User: The target is the energy transducer TonB from Gemmatimonas sp.

Target sequence: MPDERPQMLNDDLPFRYPVAMYQRKVQGNVILRLFVDADGRVVPDSIRIAEPSGHAALDSAALAGASQLRFRPARLRGTPMAVVLRYPVHFRHPQGAPLPADSL

Starting binder: MDEYEIEVSRGGETLHVTRINATPEQAIFRAMEIVADIPPLPEAVSALSEDEDEDGNIVLELIAYADERDEDGELREVYIDYRARIRRLRRRR

A model of the two together, with the target as the first chain:
């Protein structure tokens, strides 16, 4: 049984909010499925959308950035191993999510 | 590339059988993908071991990881064991 889960290492997430979606304050989550090899690298041909956001531009942005992710690999007793994992990409606008109709 | 039959099972019960034209490495990845799509849709799937049986089939012991909330609302790790058998087939012409 693996005793360490993979951990993402990037300081900055490699996902660029599409400009048109940002201007329209469209938010969403894209769940990717990634094959992370024993060296902690995402295999590019393995990148899939497991759950789309409902917005093609957000989905495309998630796919475009996924190959730049780097991980500390999963391990079993110190031995690194490959893993297939689900990775959420969150597109959140600072002014997103409408306020309640009530005055606050 | 060859044709492979991938059988995924849990506790001796076959859950999925599929065929793919692939390298052996691609067939192993496909087996892990199949498990990743089985409810409860685990967050991660790893191969704990990769062996061969007497017939040369690739046999994988797979573990799927998910977080679930317990009765108190606390997240806990859930593990599910699967087995995959990958058998090379010959094409007919």
């Amino acid at each position: 049984m693996p005793d360490e889960r993979p951990q993402m290492l990037n300081d900055d997430l490699p996902f660029r909010y599409p400009v048109a979606m940002y201007q329209r304050k469209v938010q969403g989550n894209v769940i990717l499925r990634l094959f992370v090899d024993a060296d902690g690298r995402v295999v590019p041909d393995s990148i899939r959308i497991a759950e789309p956001s409902g917005h093609a531009a957000l989905d495309s942005a998630a796919l475009a950035g996924a190959s730049q992710l780097r991980f500390r690999p999963a391990r079993l007793r110190g031995t690194p191993m490959a893993v297939v994992l689900r990775y959420p990409v969150h597109f959140r606008h600072p002014q997103g999510a409408p306020l309640p109709a009530d005055s606050l | 590339m060859d044709e492979y039959e991938i059988e995924v099972s849990r506790g001796g019960e076959t859950l999925h059988v599929t065929r793919i034209n692939a390298t052996p490495e691609q067939a192993i990845f496909r087996a892990m993908e199949i498990v990743a799509d089985i409810p409860p849709l685990p967050e991660a799937v790893s191969a704990l071991s990769e062996d061969e049986d007497e017939d040369g089939n690739i046999v994988l012991e797979l573990i799927a990881y998910a977080d679930e909330r317990d009765e108190d609302g606390e997240l806990r790790e859930v593990y599910i064991d699967y087995r995959a058998r990958i058998r090379r087939l010959r094409r007919r012409r």

All structures and binding effects here are computed, not measured.

Quick check on p.Arg30Lys + p.Ile63Met: predicted gain, loss or wash? Binder Arg30 has no steady target contact, and binder Ile63 rests against target Pro2.

Advisor: A wash, so the starting binder stays. Lys30 also makes no lasting contact, Met63 moves to target Met1, and binder Asp67 loses its salt bridge to target Arg5. Both substitutions are conservative, which may explain the tie.

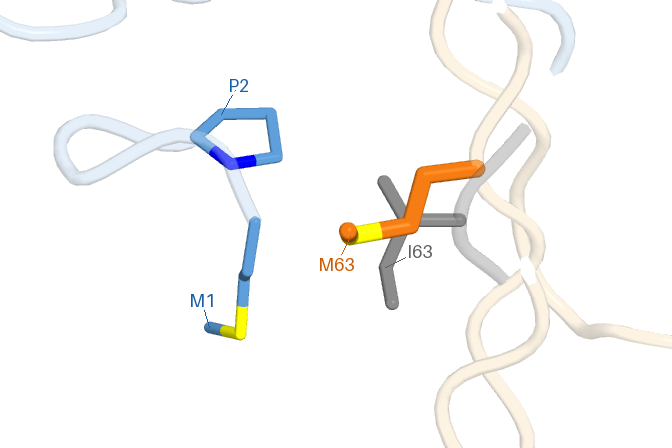
Position 63 in p.Ile63Met, with target Met1 and Pro2 (old side chain gray, new orange, target residues blue). These views use one predicted model apiece and draw its polar contacts as dashes; the text counts only contacts that most of the models share.

User: Is predicted binding preserved with p.Phe29Met + p.Asp67Tyr? The binder's helical Phe29 touches target Phe35, Ser46 and Val84, while its Asp67 pairs with target Arg5.

Advisor: Preserved and greatly improved, so both substitutions carry forward. Met29 meets target Phe35 and Val43, Tyr67 has no steady partner, and binder Glu43 gains a salt bridge to target Arg86. Flexible methionine may suit this hydrophobic patch, but either substitution could be responsible.

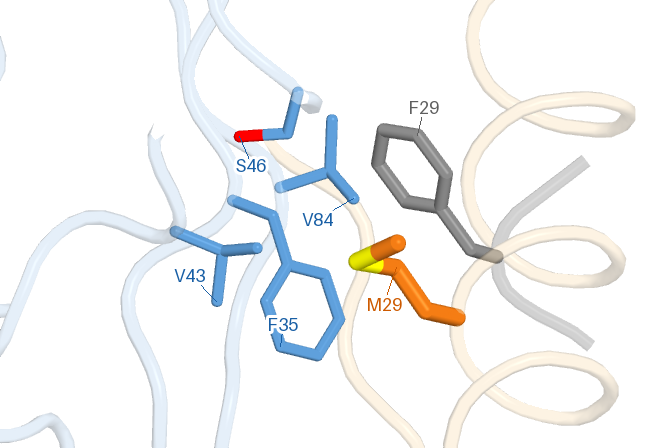
The p.Phe29Met site, with target Phe35, Val43, Ser46 and Val84.

User: Would p.Met29Phe + p.Pro42Phe be preferred over the best design so far? Met29 lies against target Phe35 and Val43, and the binder's loop residue Pro42 grazes target Arg86.

Advisor: No, neither is predicted to bind better. Phe29 regains its original contacts, and Phe42 only brushes target Arg86. Position 29 seems to accept either large hydrophobic residue, hinting that Tyr67 contributed earlier.

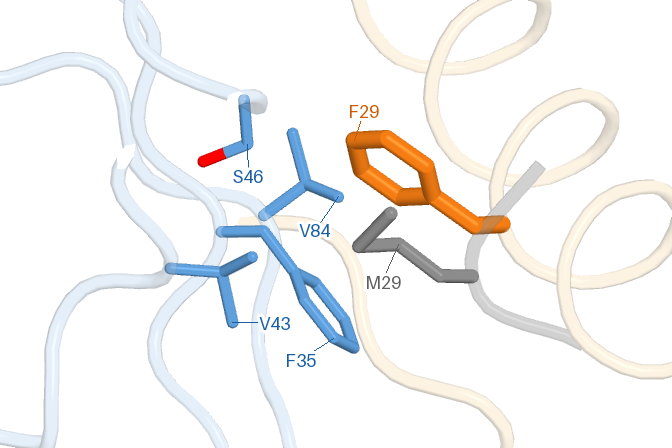
The p.Met29Phe site, with target Phe35, Val43, Ser46 and Val84.

User: Does predicted binding go down after p.Glu43Asn? Binder Glu43, in the third strand, forms a backbone hydrogen bond and a salt bridge with target Arg86.

Advisor: No, it stays level, and Glu43 remains. Asn43 keeps the backbone bond without the salt bridge, so the charge appears dispensable.

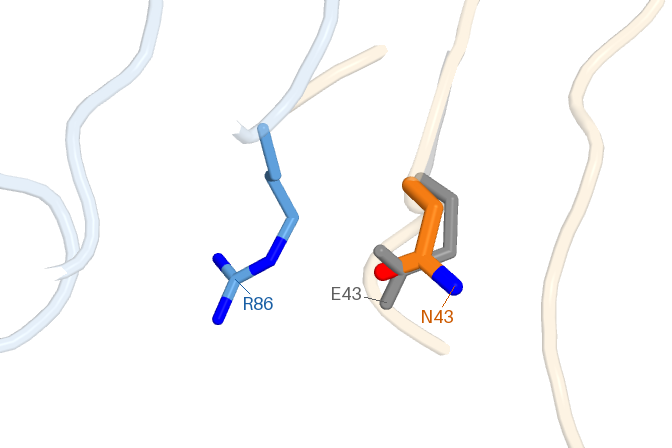
The p.Glu43Asn site, with target Arg86.

User: Gain, loss or wash for p.Glu33Asp? The binder's helical Glu33 skims target Arg33, Ser46 and Val84.

Advisor: A predicted loss, although Asp33 forms salt bridges with target Arg33 and Arg48. The contacts don't explain this result.

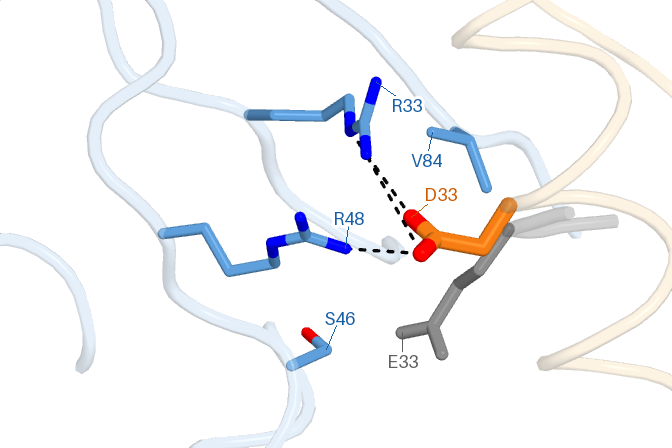
The p.Glu33Asp site, with target Arg33, Ser46, Arg48 and Val84.

User: Does binding hold up with p.Met29Glu + p.Ala47Met? Met29 touches target Phe35 and Val43, while binder Ala47 has only glancing contact with target Met81 and Ala82.

Advisor: No, it is predicted to fall sharply. Glu29 retains only target Phe35, and Met47 makes a backbone hydrogen bond with target Ala82. Placing a charge against a hydrophobic patch is a plausible cost, though the substitutions aren't separated.

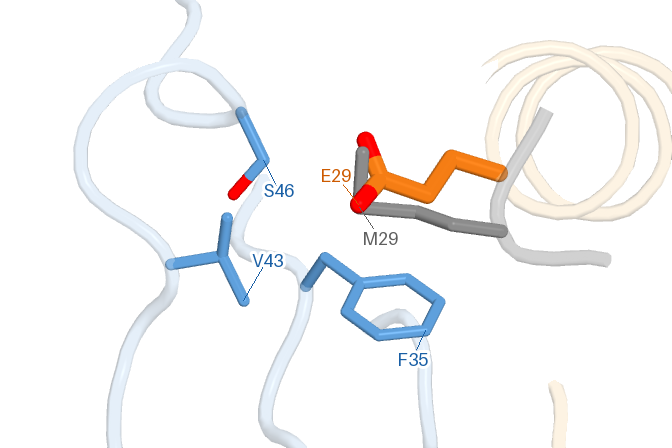
The p.Met29Glu site, with target Phe35, Val43 and Ser46.

User: Would p.Ser46Phe + p.Ile63Ala be preferred? On neighboring binder strands, Ser46 touches target Pro2, and Ile63 now touches target Met1.

Advisor: Yes, it is predicted to bind better and becomes the best design so far. Phe46 reaches target Pro2, Pro6, Ala74, Met81 and Val83, while Ala63 hardly meets target Met1. Binder Ala47 gains a backbone bond to target Ala82, binder Leu48 meets target Met81, and binder Tyr65 hydrogen-bonds to target Arg5. The ring plausibly fills a hydrophobic hollow, with alanine making room, but they share the credit.

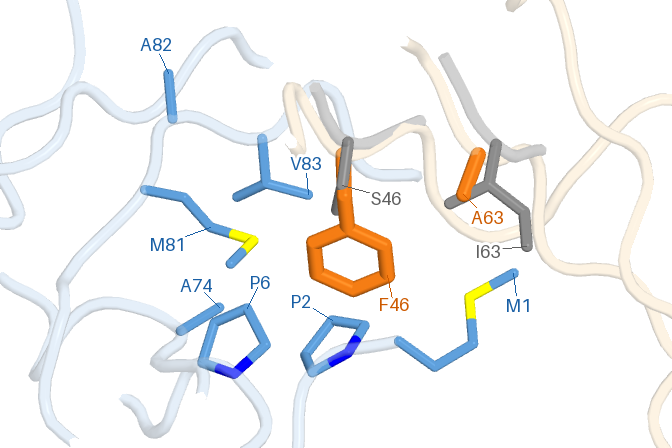
The p.Ser46Phe + p.Ile63Ala sites, with target Met1, Pro2, Pro6, Ala74, Met81, Ala82 and Val83.

User: Does p.Ala63Arg reduce binding? Ala63 just grazes target Met1.

Advisor: Yes, predicted binding goes down. Arg63 adds no contact, and the binder loses its Ala47 backbone bond, Leu48's contact with target Met81 and Tyr65's packing against target Arg5. The long, charged side chain may disturb its neighbors.

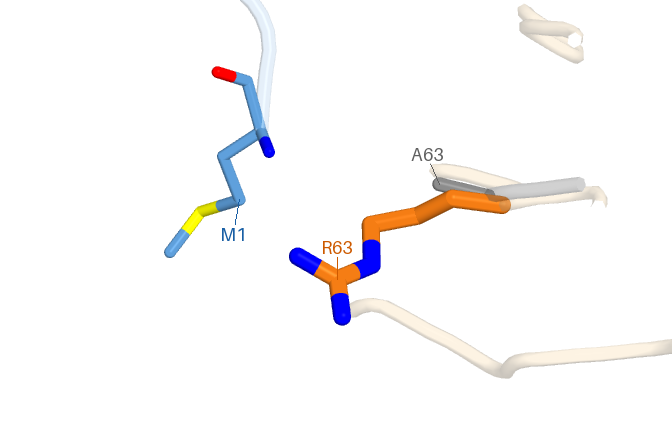
The p.Ala63Arg site, with target Met1.

User: And p.Ala63Ser, at that same light contact: gain, loss or wash?

Advisor: A predicted wash, so alanine stays. Ser63 brushes target Met1 in the same way, and is probably small enough to leave its surroundings undisturbed.

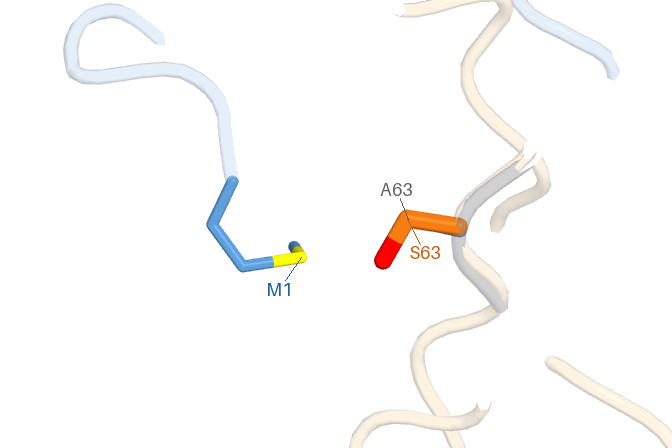
The p.Ala63Ser site, with target Met1.

User: Is binding preserved with p.Pro42Ser? Pro42 is only marginally in contact with target Arg86.

Advisor: Yes, essentially preserved in the prediction, and proline stays. Ser42 is equally peripheral, though binder Phe46 picks up target Met1. With proline, phenylalanine and serine all tolerated, this position seems to matter little.

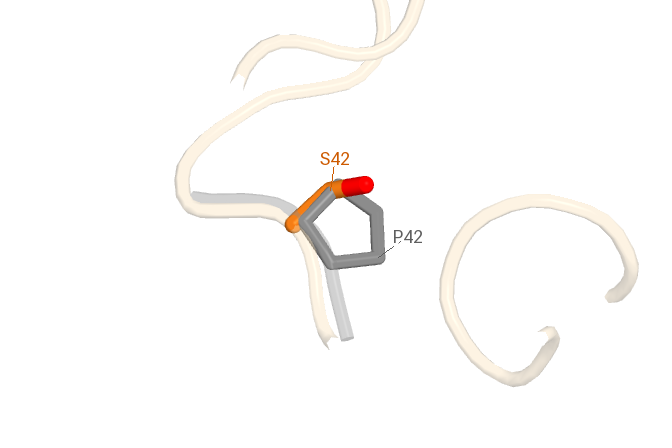
The p.Pro42Ser site, with no target residue near enough to draw.

User: Would p.Val45Ala + p.Ala63Val beat the best design so far? Binder Val45 shares a backbone hydrogen bond with target Val84, and Ala63 skims target Met1.

Advisor: No, the best design so far is predicted to bind far better. The mutant cannot be placed reliably on the target, so its contacts are unknown. Alanine may weaken the pairing strand, or Val63 may crowd binder Phe46.

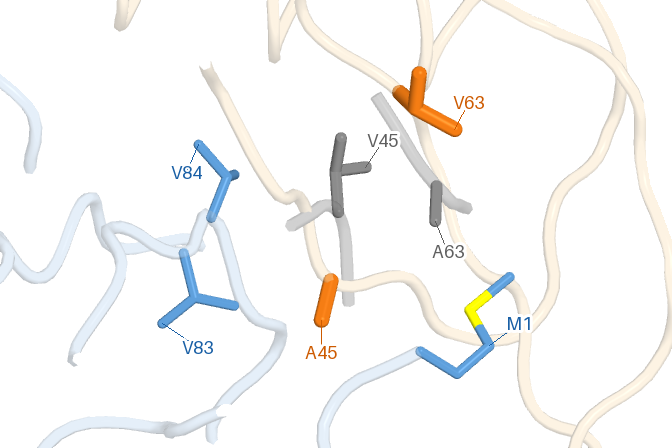
The p.Val45Ala + p.Ala63Val mutant overlaid on the earlier pose, with target Met1, Val83 and Val84.

User: Does binding drop after p.Met32Leu + p.Val45Tyr? The binder's helical Met32 nestles against target Phe35, Ala82, Val83 and Val84, and Val45 bonds to target Val84's backbone.

Advisor: Yes, it is predicted to drop steeply, again without a trustworthy binding arrangement. Branched leucine may fit less well than methionine, or tyrosine may be too bulky. Both mutants replacing Val45 fare badly, but each carries another substitution.

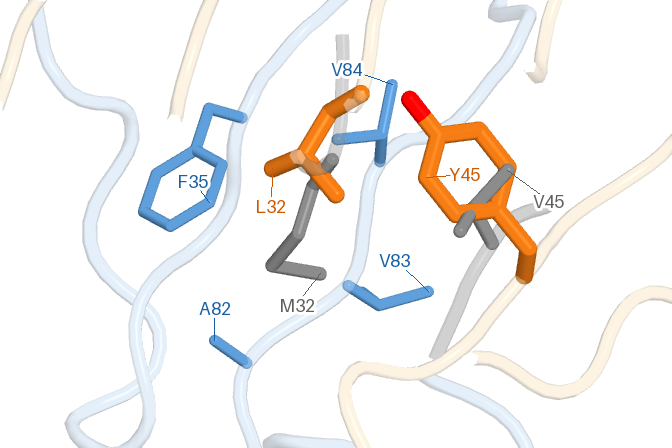
The p.Met32Leu + p.Val45Tyr sites, with target Phe35, Ala82, Val83 and Val84.

User: Gain, loss or wash for p.Ala47Ile + p.Ala63Glu? Ala47 has its backbone bond to target Ala82, and Ala63 lightly touches target Met1.

Advisor: A large predicted loss. Glu63 contacts target Met1 and hydrogen-bonds to its backbone, but Ile47 loses the bond to target Ala82. Binder Met32 also leaves target Ala82, and binder Leu48 leaves target Met81. Either larger side chain could be loosening this end of the strand pairing.

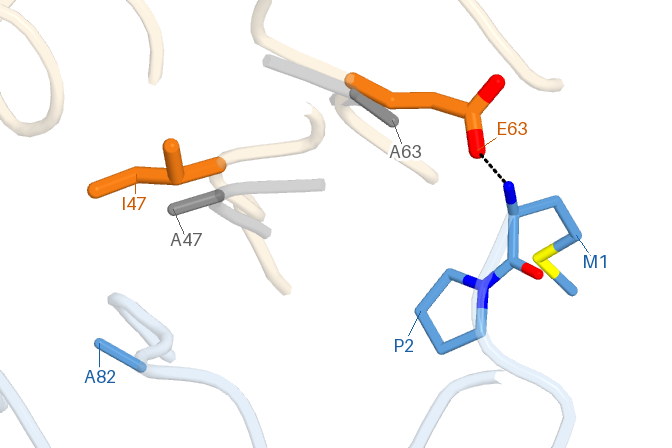
The p.Ala47Ile + p.Ala63Glu sites, with target Met1, Pro2 and Ala82.

User: Is binding preserved with p.Glu33Lys + p.Ala63Asn? Binder Glu33 brushes target Arg33, Ser46 and Val84, and Ala63 brushes target Met1.

Advisor: No, predicted binding is greatly reduced. Lys33 puts a positive charge near target Arg48, while Asn63 still only grazes target Met1. Repulsion is a likely contributor, though asparagine may also cost something.

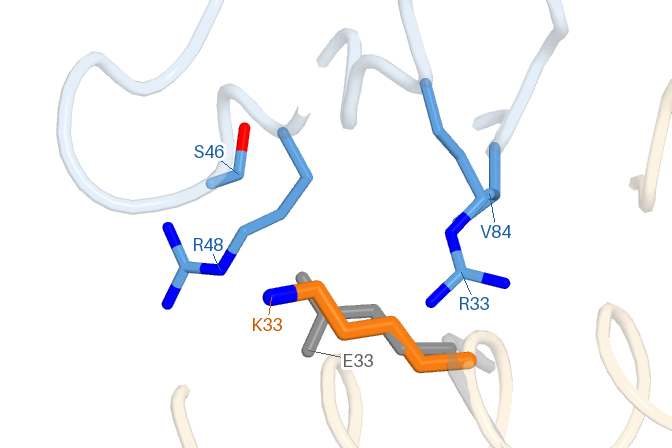
The p.Glu33Lys site, with target Arg33, Ser46, Arg48 and Val84.

User: Would p.Phe46Leu + p.Tyr65Asp be preferred? Phe46 sits among target Pro2, Pro6, Ala74, Met81 and Val83, while binder Tyr65 leans on target Arg5 and hydrogen-bonds to it.

Advisor: No, the best design so far is predicted to bind much better. Asp65 forms a salt bridge with target Arg5, but Leu46 misses target Pro6 and Ala74, and binder Leu48 loses target Met81. Leucine may underfill the hollow, and aspartate is a poor strand former, so either could hurt.

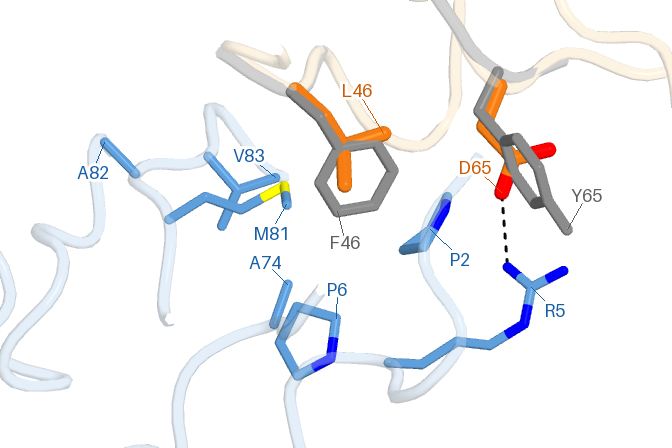
The p.Phe46Leu + p.Tyr65Asp sites, with target Pro2, Arg5, Pro6, Ala74, Met81, Ala82 and Val83.

User: Does binding go down after p.Tyr65Met, replacing that same tyrosine against target Arg5?

Advisor: No, it is predicted to go up, making this the best design so far. Met65 has no steady target contact, so the contacts don't explain the gain. They do suggest that this position need not engage target Arg5.

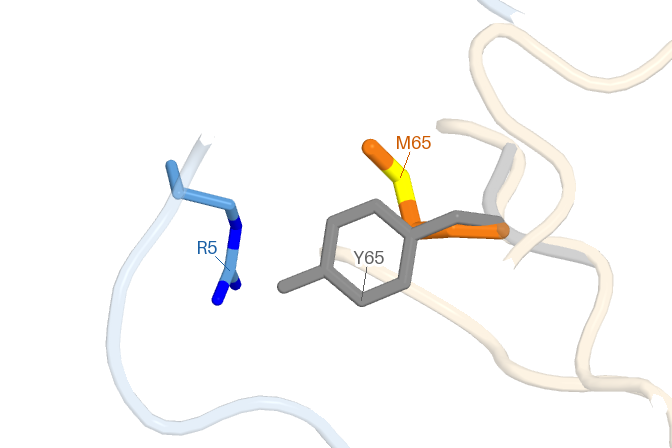
The p.Tyr65Met site, with target Arg5.

User: Gain, loss or wash for p.Glu33Asp on this background? Binder Glu33 still skims target Arg33, Ser46 and Val84.

Advisor: A predicted wash, so glutamate stays. Asp33 forms a salt bridge with target Arg33. The same substitution was a loss earlier, so its effect seems to depend on context, and the added charge pairing brings no gain in either case.

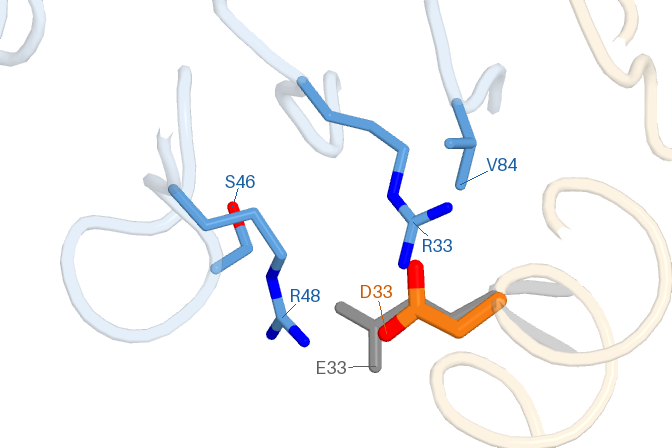
The p.Glu33Asp site, with target Arg33, Ser46, Arg48 and Val84.

User: Is binding preserved with p.Met29Ser + p.Glu77Asp? Met29 rests on target Phe35, Val43 and Ser46, and binder Glu77 forms a salt bridge with target Arg5.

Advisor: No, it is predicted to fall sharply, and the binder shifts position. Ser29 has no lasting contact, and Asp77 pairs with target Arg16 instead. Binder Glu43 loses its salt bridge to target Arg86, and binder Tyr79 its hydrogen bond to target Arg5. Losing a hydrophobic anchor could explain this, as could shortening the acidic side chain.

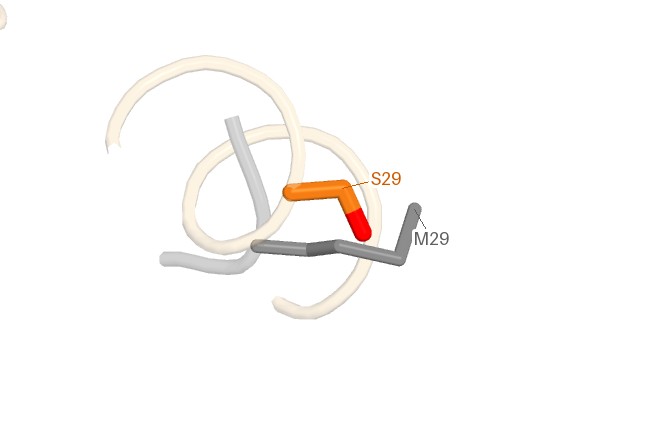
The p.Met29Ser site with the earlier binder overlaid on the mutant's pose, and no target residue near enough to draw.

User: Which design is best overall, and what does this target want?

Advisor: The best carries p.Phe29Met + p.Ser46Phe + p.Ile63Ala + p.Tyr65Met + p.Asp67Tyr. It has a confidently modelled interface and is predicted to bind far better than the starting binder.

Final binder: MDEYEIEVSRGGETLHVTRINATPEQAIMRAMEIVADIPPLPEAVFALSEDEDEDGNIVLELAAMAYERDEDGELREVYIDYRARIRRLRRRR

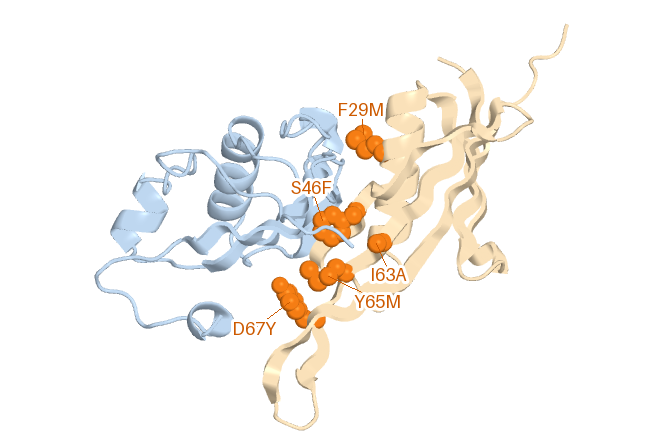
The final complex, with the target pale blue, the binder pale orange and the substituted side chains as orange spheres.

The predictions favor a binder strand whose Glu43, Val45 and Ala47 pair through their backbones with target Arg86, Val84 and Ala82. Hydrophobic side chains flank it: methionine or phenylalanine at binder position 29 and Met32 against the patch around target Phe35, Phe46 among target Pro2, Pro6, Ala74, Met81 and Val83, and Leu48 against target Met81. With Phe46 present, they favor alanine or serine at 63, and methionine over tyrosine at 65.

Around the edge, binder Asp37 pairs with target Arg33, and binder Glu77 and Tyr79 hold target Arg5. Extra salt bridges are no guarantee of a predicted gain, and the charge at binder position 43 appears optional.

The predictions argue against arginine at binder position 63. Less certainly, because these substitutions come in pairs, they also disfavor small or charged residues at 29, lysine at 33, replacing Val45, shrinking Phe46 and enlarging Ala47.